Scientist: The target is a phosphatidylethanolamine-binding protein from Oxyuridae, or possibly one domain of it: MSVAASFEIHRITPEIVPIAPIKLLTVTFDNNVQVFRGNLLSPAVVKNKPTVTWDIDYDSYYTLIMIDPDVPSKANPEFRETLHWLVINIPIDEVSKGDLIADFLPSNPSPKTGLHRYVFLLYKQKRKLSNIQPISFEERKCWHAARFAGQNGLGNPIAGNFYQVLL

The starting design is a 74-residue minibinder: QRSFREKLREILNENERQQRIVREALREVRNRAGDDGEDDGDSAEEIKAELKDQAVIIREEFREELEDLMAELQ

Modelled complex:
Amino acid sequence: MSVAASFEIHRITPEIVPIAPIKLLTVTFDNNVQVFRGNLLSPAVVKNKPTVTWDIDYDSYYTLIMIDPDVPSKANPEFRETLHWLVINIPIDEVSKGDLIADFLPSNPSPKTGLHRYVFLLYKQKRKLSNIQPISFEERKCWHAARFAGQNGLGNPIAGNFYQVLL
Amino acid sequence: QRSFREKLREILNENERQQRIVREALREVRNRAGDDGEDDGDSAEEIKAELKDQAVIIREEFREELEDLMAELQ
Repeated sequence: MSVAASFEIHRITPEIVPIAPIKLLTVTFDNNVQVFRGNLLSPAVVKNKPTVTWDIDYDSYYTLIMIDPDVPSKANPEFRETLHWLVINIPIDEVSKGDLIADFLPSNPSPKTGLHRYVFLLYKQKRKLSNIQPISFEERKCWHAARFAGQNGLGNPIAGNFYQVLL
Repeated sequence: QRSFREKLREILNENERQQRIVREALREVRNRAGDDGEDDGDSAEEIKAELKDQAVIIREEFREELEDLMAELQ
């Protein structure tokens, strides 16, 4: 099954991400635990920043976005989406060398809110982005990955992945 | 051939692993409701419904993985 089919079956596309990514993004947490198309992981496993890699184009910059659309819960997503990580101008696949707009916020849903999907989206930039300011904690709420991508000419995500956490 | 059999084994093992995780999550939700009594009943029912939907999704993904693998054989 493709990553795009998984985004559709899990109702991430078209509701949250209008066009699903074609390629699977490699996301690895501590102890070599891999994200894989909606697998259920514990908060302890995903508490530290993961390693993210992808197939690169040497003369391109990339944007990495991580969101939780299920805020406050999947059943009642009144504040969709929470921005968990945003790095722009990433050279090759070296995320640490990109411009940090919002630092990694751990996957730690509020108690008894049910399943949360944590979605990673990778975009290939057409050019280096400028005039994007770091985001405060309060600005992470009601954030919209698709709007950000449209405003910055990012097109559709080229790679993606997601996992789920049950509080 | 042997690559096919390895792929099939991986698909079967991953499906069983995901189904086990859902069953354990359902058990944990039931145990919370028992610990906290009546106030968590309605919330627990919503979370159980989400987990049952997840079980349906896992079965659909498994079927699609098997169909894709069988198509490679043809």

Where do they meet?

Colleague: Every structure and binding effect here is computed rather than measured. The binder's second helix runs from target Lys112 and Leu115, past Ile9 and His10, to Met1 and Arg37. Its first helix touches target Asn39, Leu40 and Leu167, and the acidic loop between the helices reaches target Lys112.

Scientist: What does Glu61 to Leu do in the binder's second helix?

Colleague: Predicted binding stays about the same. Glutamate rests against target Met1 and hydrogen-bonds to His10, whereas leucine meets target Ile9 in a shifted pose. Binder Ile58 also reaches that isoleucine, and binder Gln18 bonds to the backbone of target Arg37, perhaps compensating. The start remains the running best.

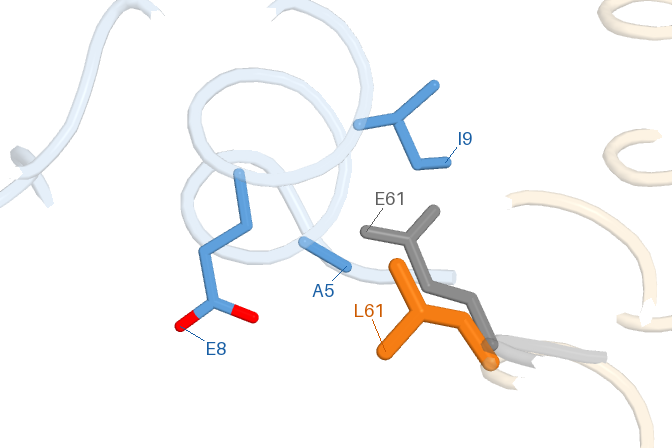
Glu61 to Leu near target Ala5, Glu8 and Ile9, with the old binder laid onto the new pose, the old side chain gray, the new orange and target residues blue. Dashes in these pictures mark polar contacts in a single prediction; the discussion ignores those that don't recur across predictions.

Scientist: And Asp68 to Glu, farther along that helix?

Colleague: It makes little difference to predicted binding and is not kept. Both acids hydrogen-bond to the backbone of target Met1, so the extra length seems to be accommodated.

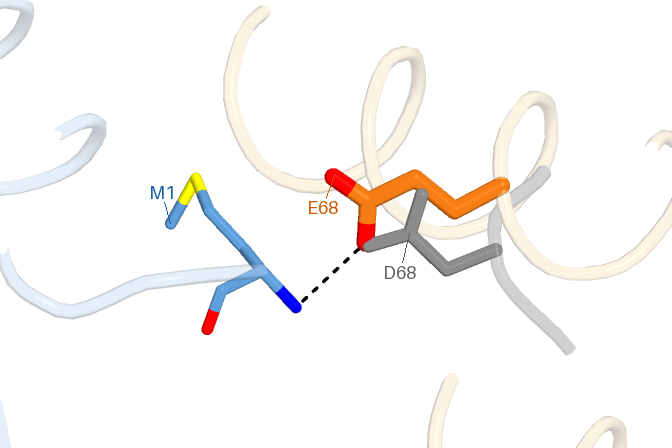
Asp68 to Glu beside target Met1.

Scientist: What about Leu51 to Pro, also in the second helix?

Colleague: That is predicted to weaken binding. Leucine lies against target Leu115, while the proline design cannot be placed reliably. Proline lacks the backbone hydrogen a helix needs, so it may distort the helix as well as remove a hydrophobic contact. Leucine stays.

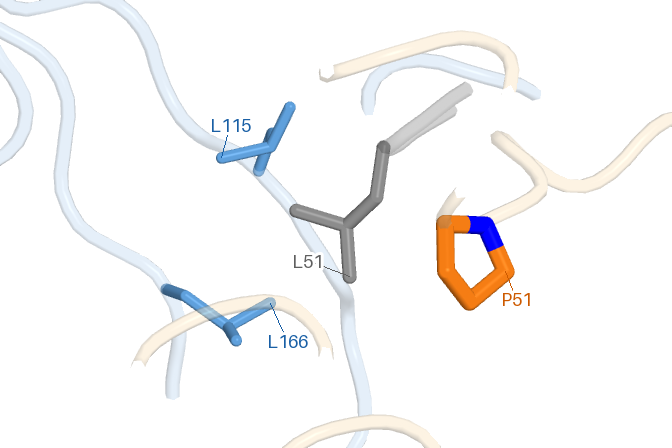
Leu51 to Pro, laid onto the earlier pose, with target Leu115 and Leu166.

Scientist: How does Arg32 to Lys fare in the first helix?

Colleague: Binding is predicted to hold level, so arginine remains. Its hydrogen bond to the backbone of target Leu167 disappears with lysine, which finds no lasting partner. New packing of binder Leu51 and Gln54 against target Leu166 and Leu115, respectively, may offset that.

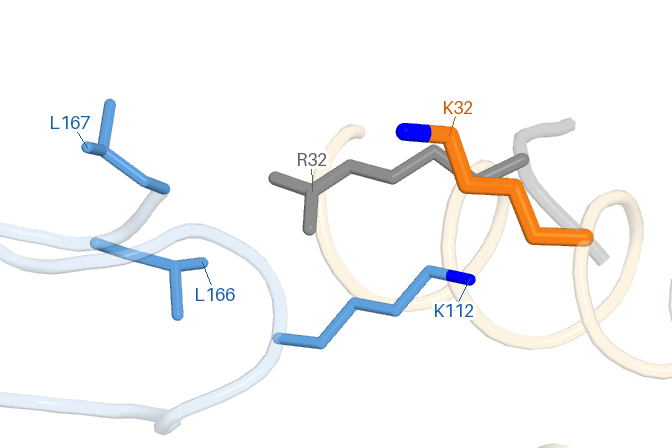
Arg32 to Lys with target Lys112, Leu166 and Leu167.

Scientist: And Gln54 to Tyr, in the second helix?

Colleague: This mutation is predicted to strengthen binding greatly, giving a new running best. Glutamine hydrogen-bonds to target Gln164. Tyrosine instead settles against target His10 and Leu40 and hydrogen-bonds to the backbones of Gly38 and Leu40. A broad ring tipped with a hydroxyl probably suits this spot because it can cover surface and satisfy backbone polar groups at once.

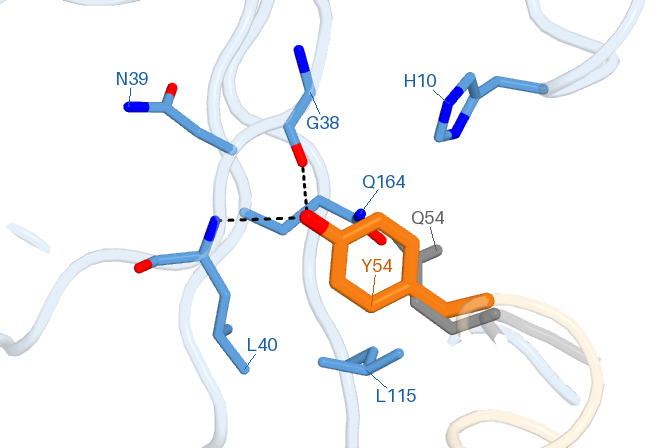
Gln54 to Tyr among target His10, Gly38, Leu40 and Gln164.

Scientist: With Tyr54 in place, what does Glu61 to Leu do?

Colleague: Now it is predicted to weaken binding sharply, and it is dropped. Glutamate touches target Met1, but leucine leaves the pose uncertain. Perhaps the shift that accommodates leucine in the starting design is incompatible with the tyrosine's contacts.

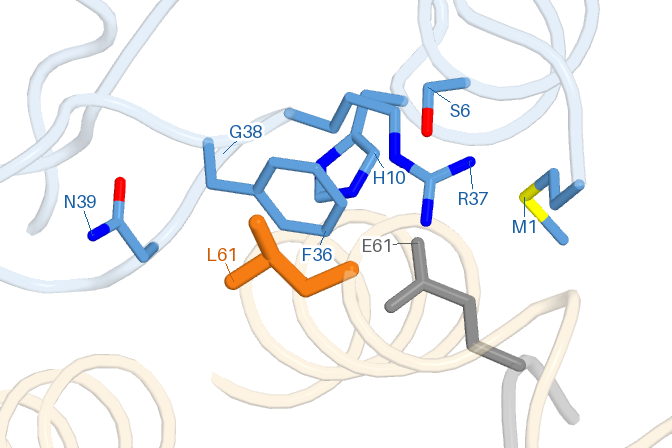
Glu61 to Leu, laid onto the earlier pose, near target Met1, His10 and Arg37.

Scientist: What about Glu38 to Arg in the binder's loop?

Colleague: Predicted binding hardly moves, so glutamate stays. Its salt bridge to target Lys112 is lost, and arginine makes no stable contact, while binder Glu60 gains packing against target Ile9. This particular bridge appears dispensable.

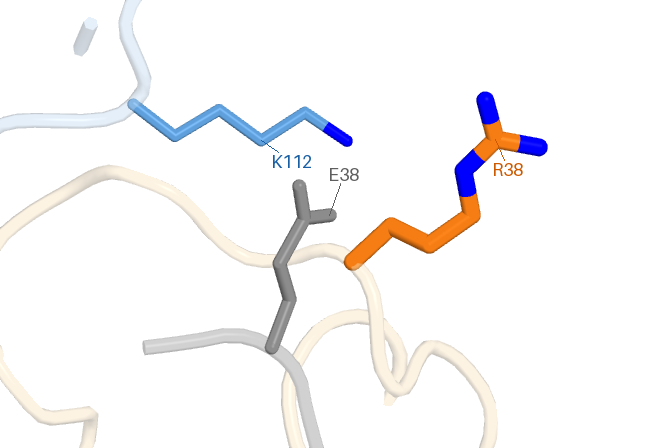
Glu38 to Arg beside target Lys112.

Scientist: And Glu60 to Asp in the second helix?

Colleague: The mutation is predicted to weaken binding and is set aside. Glutamate only grazes target Ile9, and aspartate has no consistent contact. Binder Glu65 also loses its salt bridge to target Arg37, which may contribute, as may aspartate's lower preference for helices.

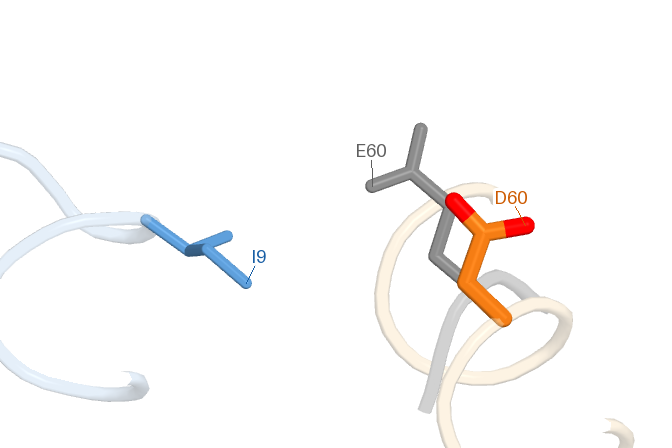
Glu60 to Asp beside target Ile9.

Scientist: What happens with Ile21 to Trp in the first helix?

Colleague: Binding is predicted to weaken greatly. Isoleucine nestles against target Leu40, whereas tryptophan yields no dependable pose. Both are hydrophobic, so the likelier problem is the ring's bulk or shape. Isoleucine is retained.

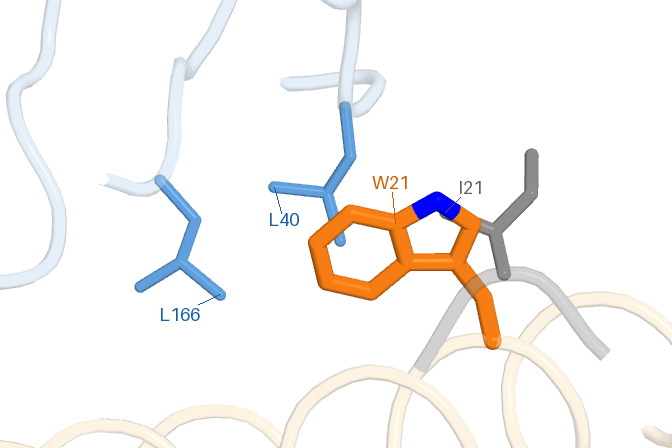
Ile21 to Trp with target Leu40 and Leu166.

Scientist: How about Glu61 to Gln?

Colleague: It is predicted to weaken binding, so glutamate stays. Glutamine still touches target Met1 and adds hydrogen bonds to His10 and the Arg37 backbone. Binder Gln18 also gains contacts with target Asn39 and Leu40, and binder Tyr54 with target Leu115. These gains do not explain the result, though losing a negative charge near target Arg37 might.

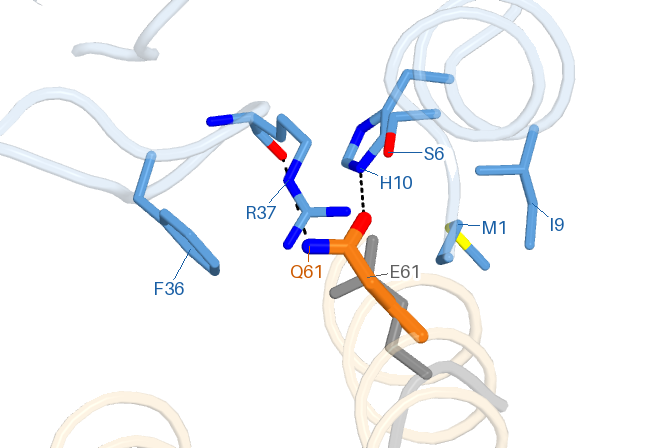
Glu61 to Gln near target Met1, His10 and Arg37.

Scientist: And Asp42 to Lys in the loop?

Colleague: The prediction is much weaker binding, and the mutation is discarded. Aspartate hydrogen-bonds to target Ser73, while the lysine design has no reliable placement. A long, positive side chain cannot accept a hydrogen bond as aspartate does, and nearby target Lys74 and Lys112 may repel it.

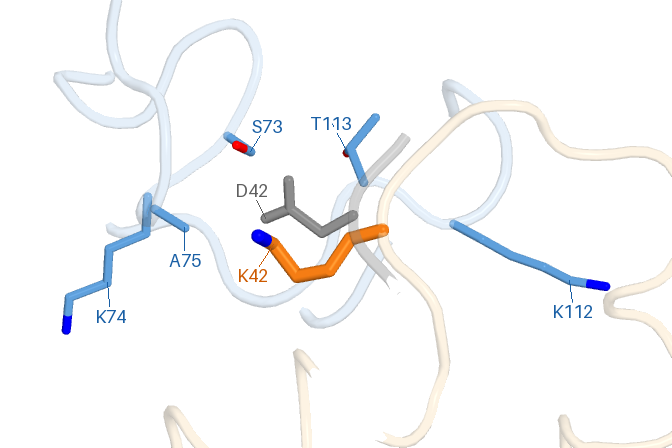
Asp42 to Lys among target Ser73, Lys74 and Lys112.

Scientist: What does Glu64 to Asp do in the second helix?

Colleague: It is predicted to weaken binding severely and is not kept. Glutamate merely brushes target Met1, yet with aspartate the pose becomes doubtful. So light a contact does not explain the size of the loss; a less stable helix is one possibility.

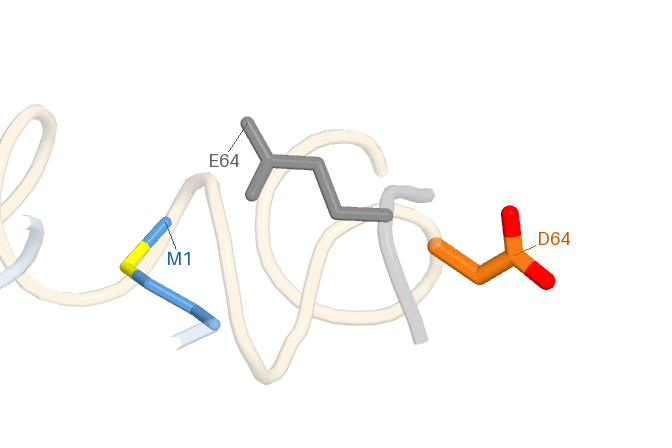
Glu64 to Asp, laid onto the earlier pose, beside target Met1.

Scientist: And Glu61 to Lys?

Colleague: Weaker binding is predicted, so the running best stands. Lysine keeps the contact with target Met1, adds Phe36, and bonds to the Phe36 and Arg37 backbones. Binder Gln18, Glu28 and Asp42 gain contacts too, but Glu50 and Tyr54 lose their respective hydrogen bonds to the backbones of target Leu115 and Gly38. Those losses may matter, although a preference for negative charge would also account for glutamine.

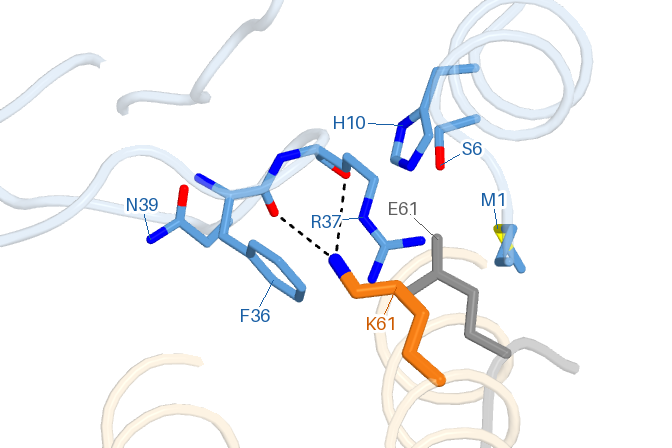
Glu61 to Lys near target Met1, Phe36 and Arg37.

Scientist: What about Asp36 to Leu in the loop?

Colleague: That is predicted to weaken binding greatly, so aspartate stays. It forms a salt bridge with target Lys112, and with leucine no trustworthy pose emerges. Since binder Glu38 can give up a bridge to the same lysine, Asp36 may also help shape the loop.

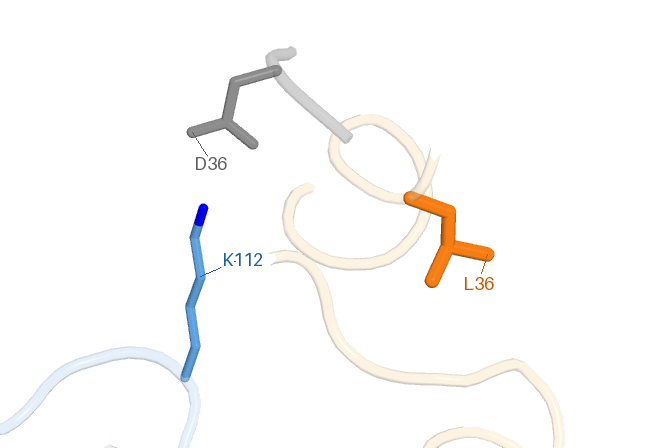
Asp36 to Leu, laid onto the earlier pose, beside target Lys112.

Scientist: How does Glu65 to Asp fare in the second helix?

Colleague: It is predicted to strengthen binding and joins Tyr54 in the running best. Aspartate preserves the salt bridge to target Arg37 and adds a hydrogen bond to the Met1 backbone. Binder Glu60 now rests on target Ile9, and binder Glu61 bonds to target Ser6 and His10. The shorter acid may let this stretch of helix sit closer.

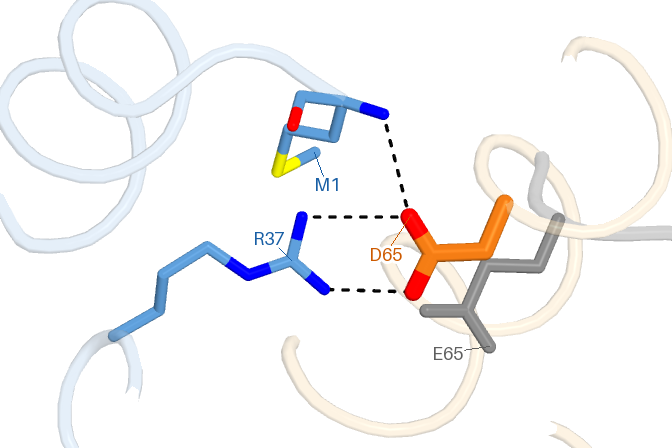
Glu65 to Asp with target Met1 and Arg37.

Scientist: And Gln19 to Leu in the first helix?

Colleague: Predicted binding is essentially unchanged, and glutamine remains. Neither residue consistently reaches the target. A new hydrogen bond from binder Ser43 to the backbone of target Lys112 brings no evident benefit.

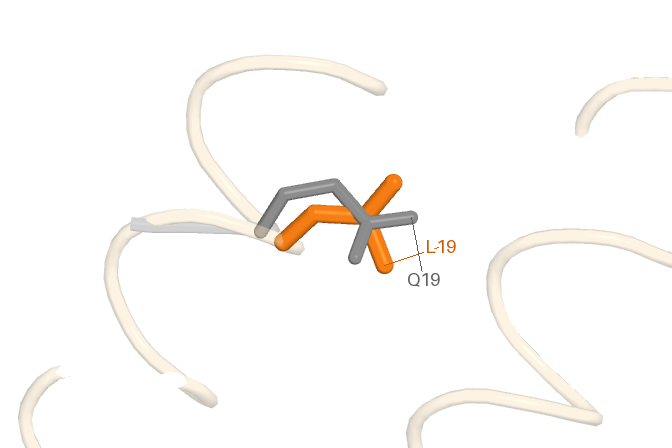
Gln19 to Leu, with no target residue close enough to draw.

Scientist: What about Glu14 to Arg in the same helix?

Colleague: Binding is predicted to strengthen, making this the running best. Glutamate has no lasting target contact, whereas arginine lies against target Phe36. Binder Asp42 also gains contacts with target Ser73 and Ala75. Against that, arginine approaches the like charge of target Arg37, binder Ile47 leaves target Lys112, and binder Glu50 loses its bond to the target's Leu115 backbone. Arginine often pairs well with aromatic rings, which may help outweigh those costs.

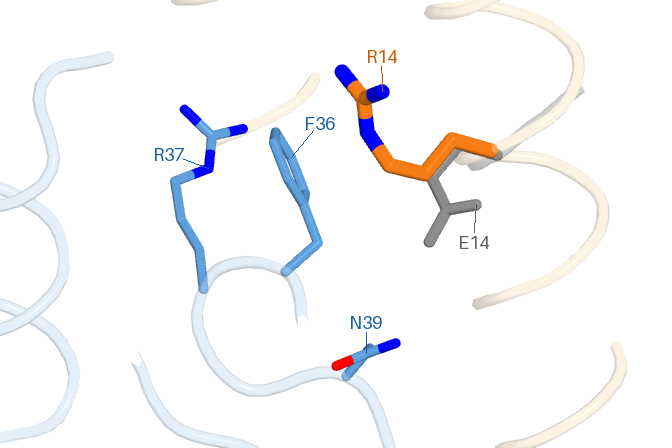
Glu14 to Arg near target Phe36, Arg37 and Asn39.

Scientist: On this design, what does Glu61 to Leu do?

Colleague: It is predicted to weaken binding sharply and is dropped. Glutamate here touches target Met1 and hydrogen-bonds to Ser6 and His10. Leucine's side chain cannot make those bonds, which may be why the pose becomes uncertain.

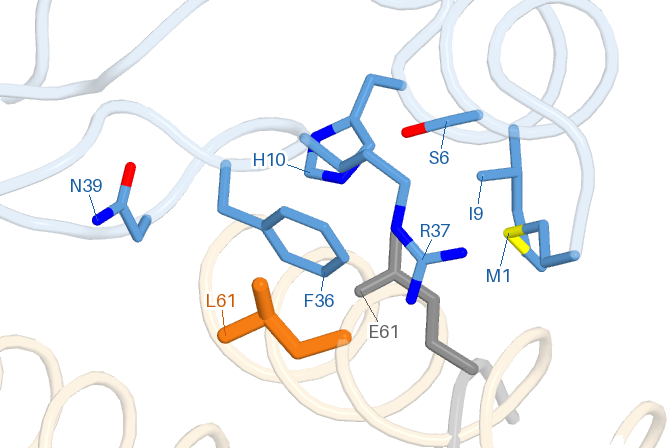
Glu61 to Leu, laid onto the earlier pose, near target Met1, Ser6 and His10.

Scientist: Which design is best overall?

Colleague: The one carrying Gln54 to Tyr, Glu65 to Asp and Glu14 to Arg, with a confidently modelled interface and far stronger predicted binding than the start: QRSFREKLREILNRNERQQRIVREALREVRNRAGDDGEDDGDSAEEIKAELKDYAVIIREEFREDLEDLMAELQ

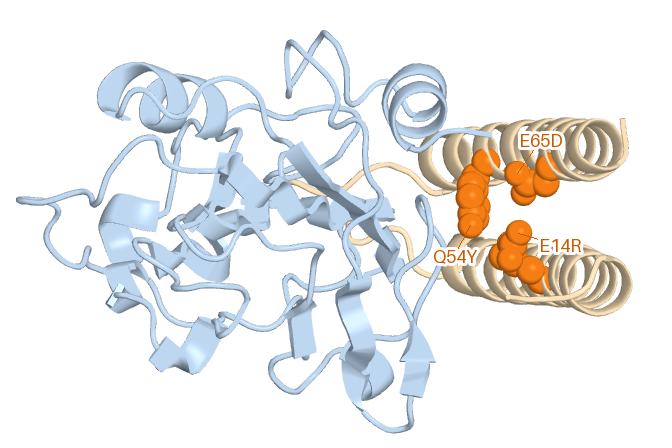
The final complex, with the target pale blue, the binder pale orange and side chains that differ from the start as orange spheres.

Scientist: So what does this target want from a binder?

Colleague: The predictions favor tyrosine at binder position 54, covering target His10 and bonding to the Gly38 and Leu40 backbones. They favor a short acid at 65 for target Met1 and Arg37, and arginine at 14 against target Phe36. Once Tyr54 is present, glutamate at 61 beats the hydrophobic, neutral polar and positive replacements tried, even those making more contacts.

They also favor keeping binder Ile21 and Leu51 as medium-sized hydrophobic partners for target Leu40 and Leu115, and binder Asp36 and Asp42 as acids facing the target's lysine-bearing loops. Binder positions 19, 32, 38 and 68 tolerate the mutations tried. The predictions argue against great bulk at 21, proline at 51, and shortening the glutamates at 60 and 64, even though that same shortening helps at 65.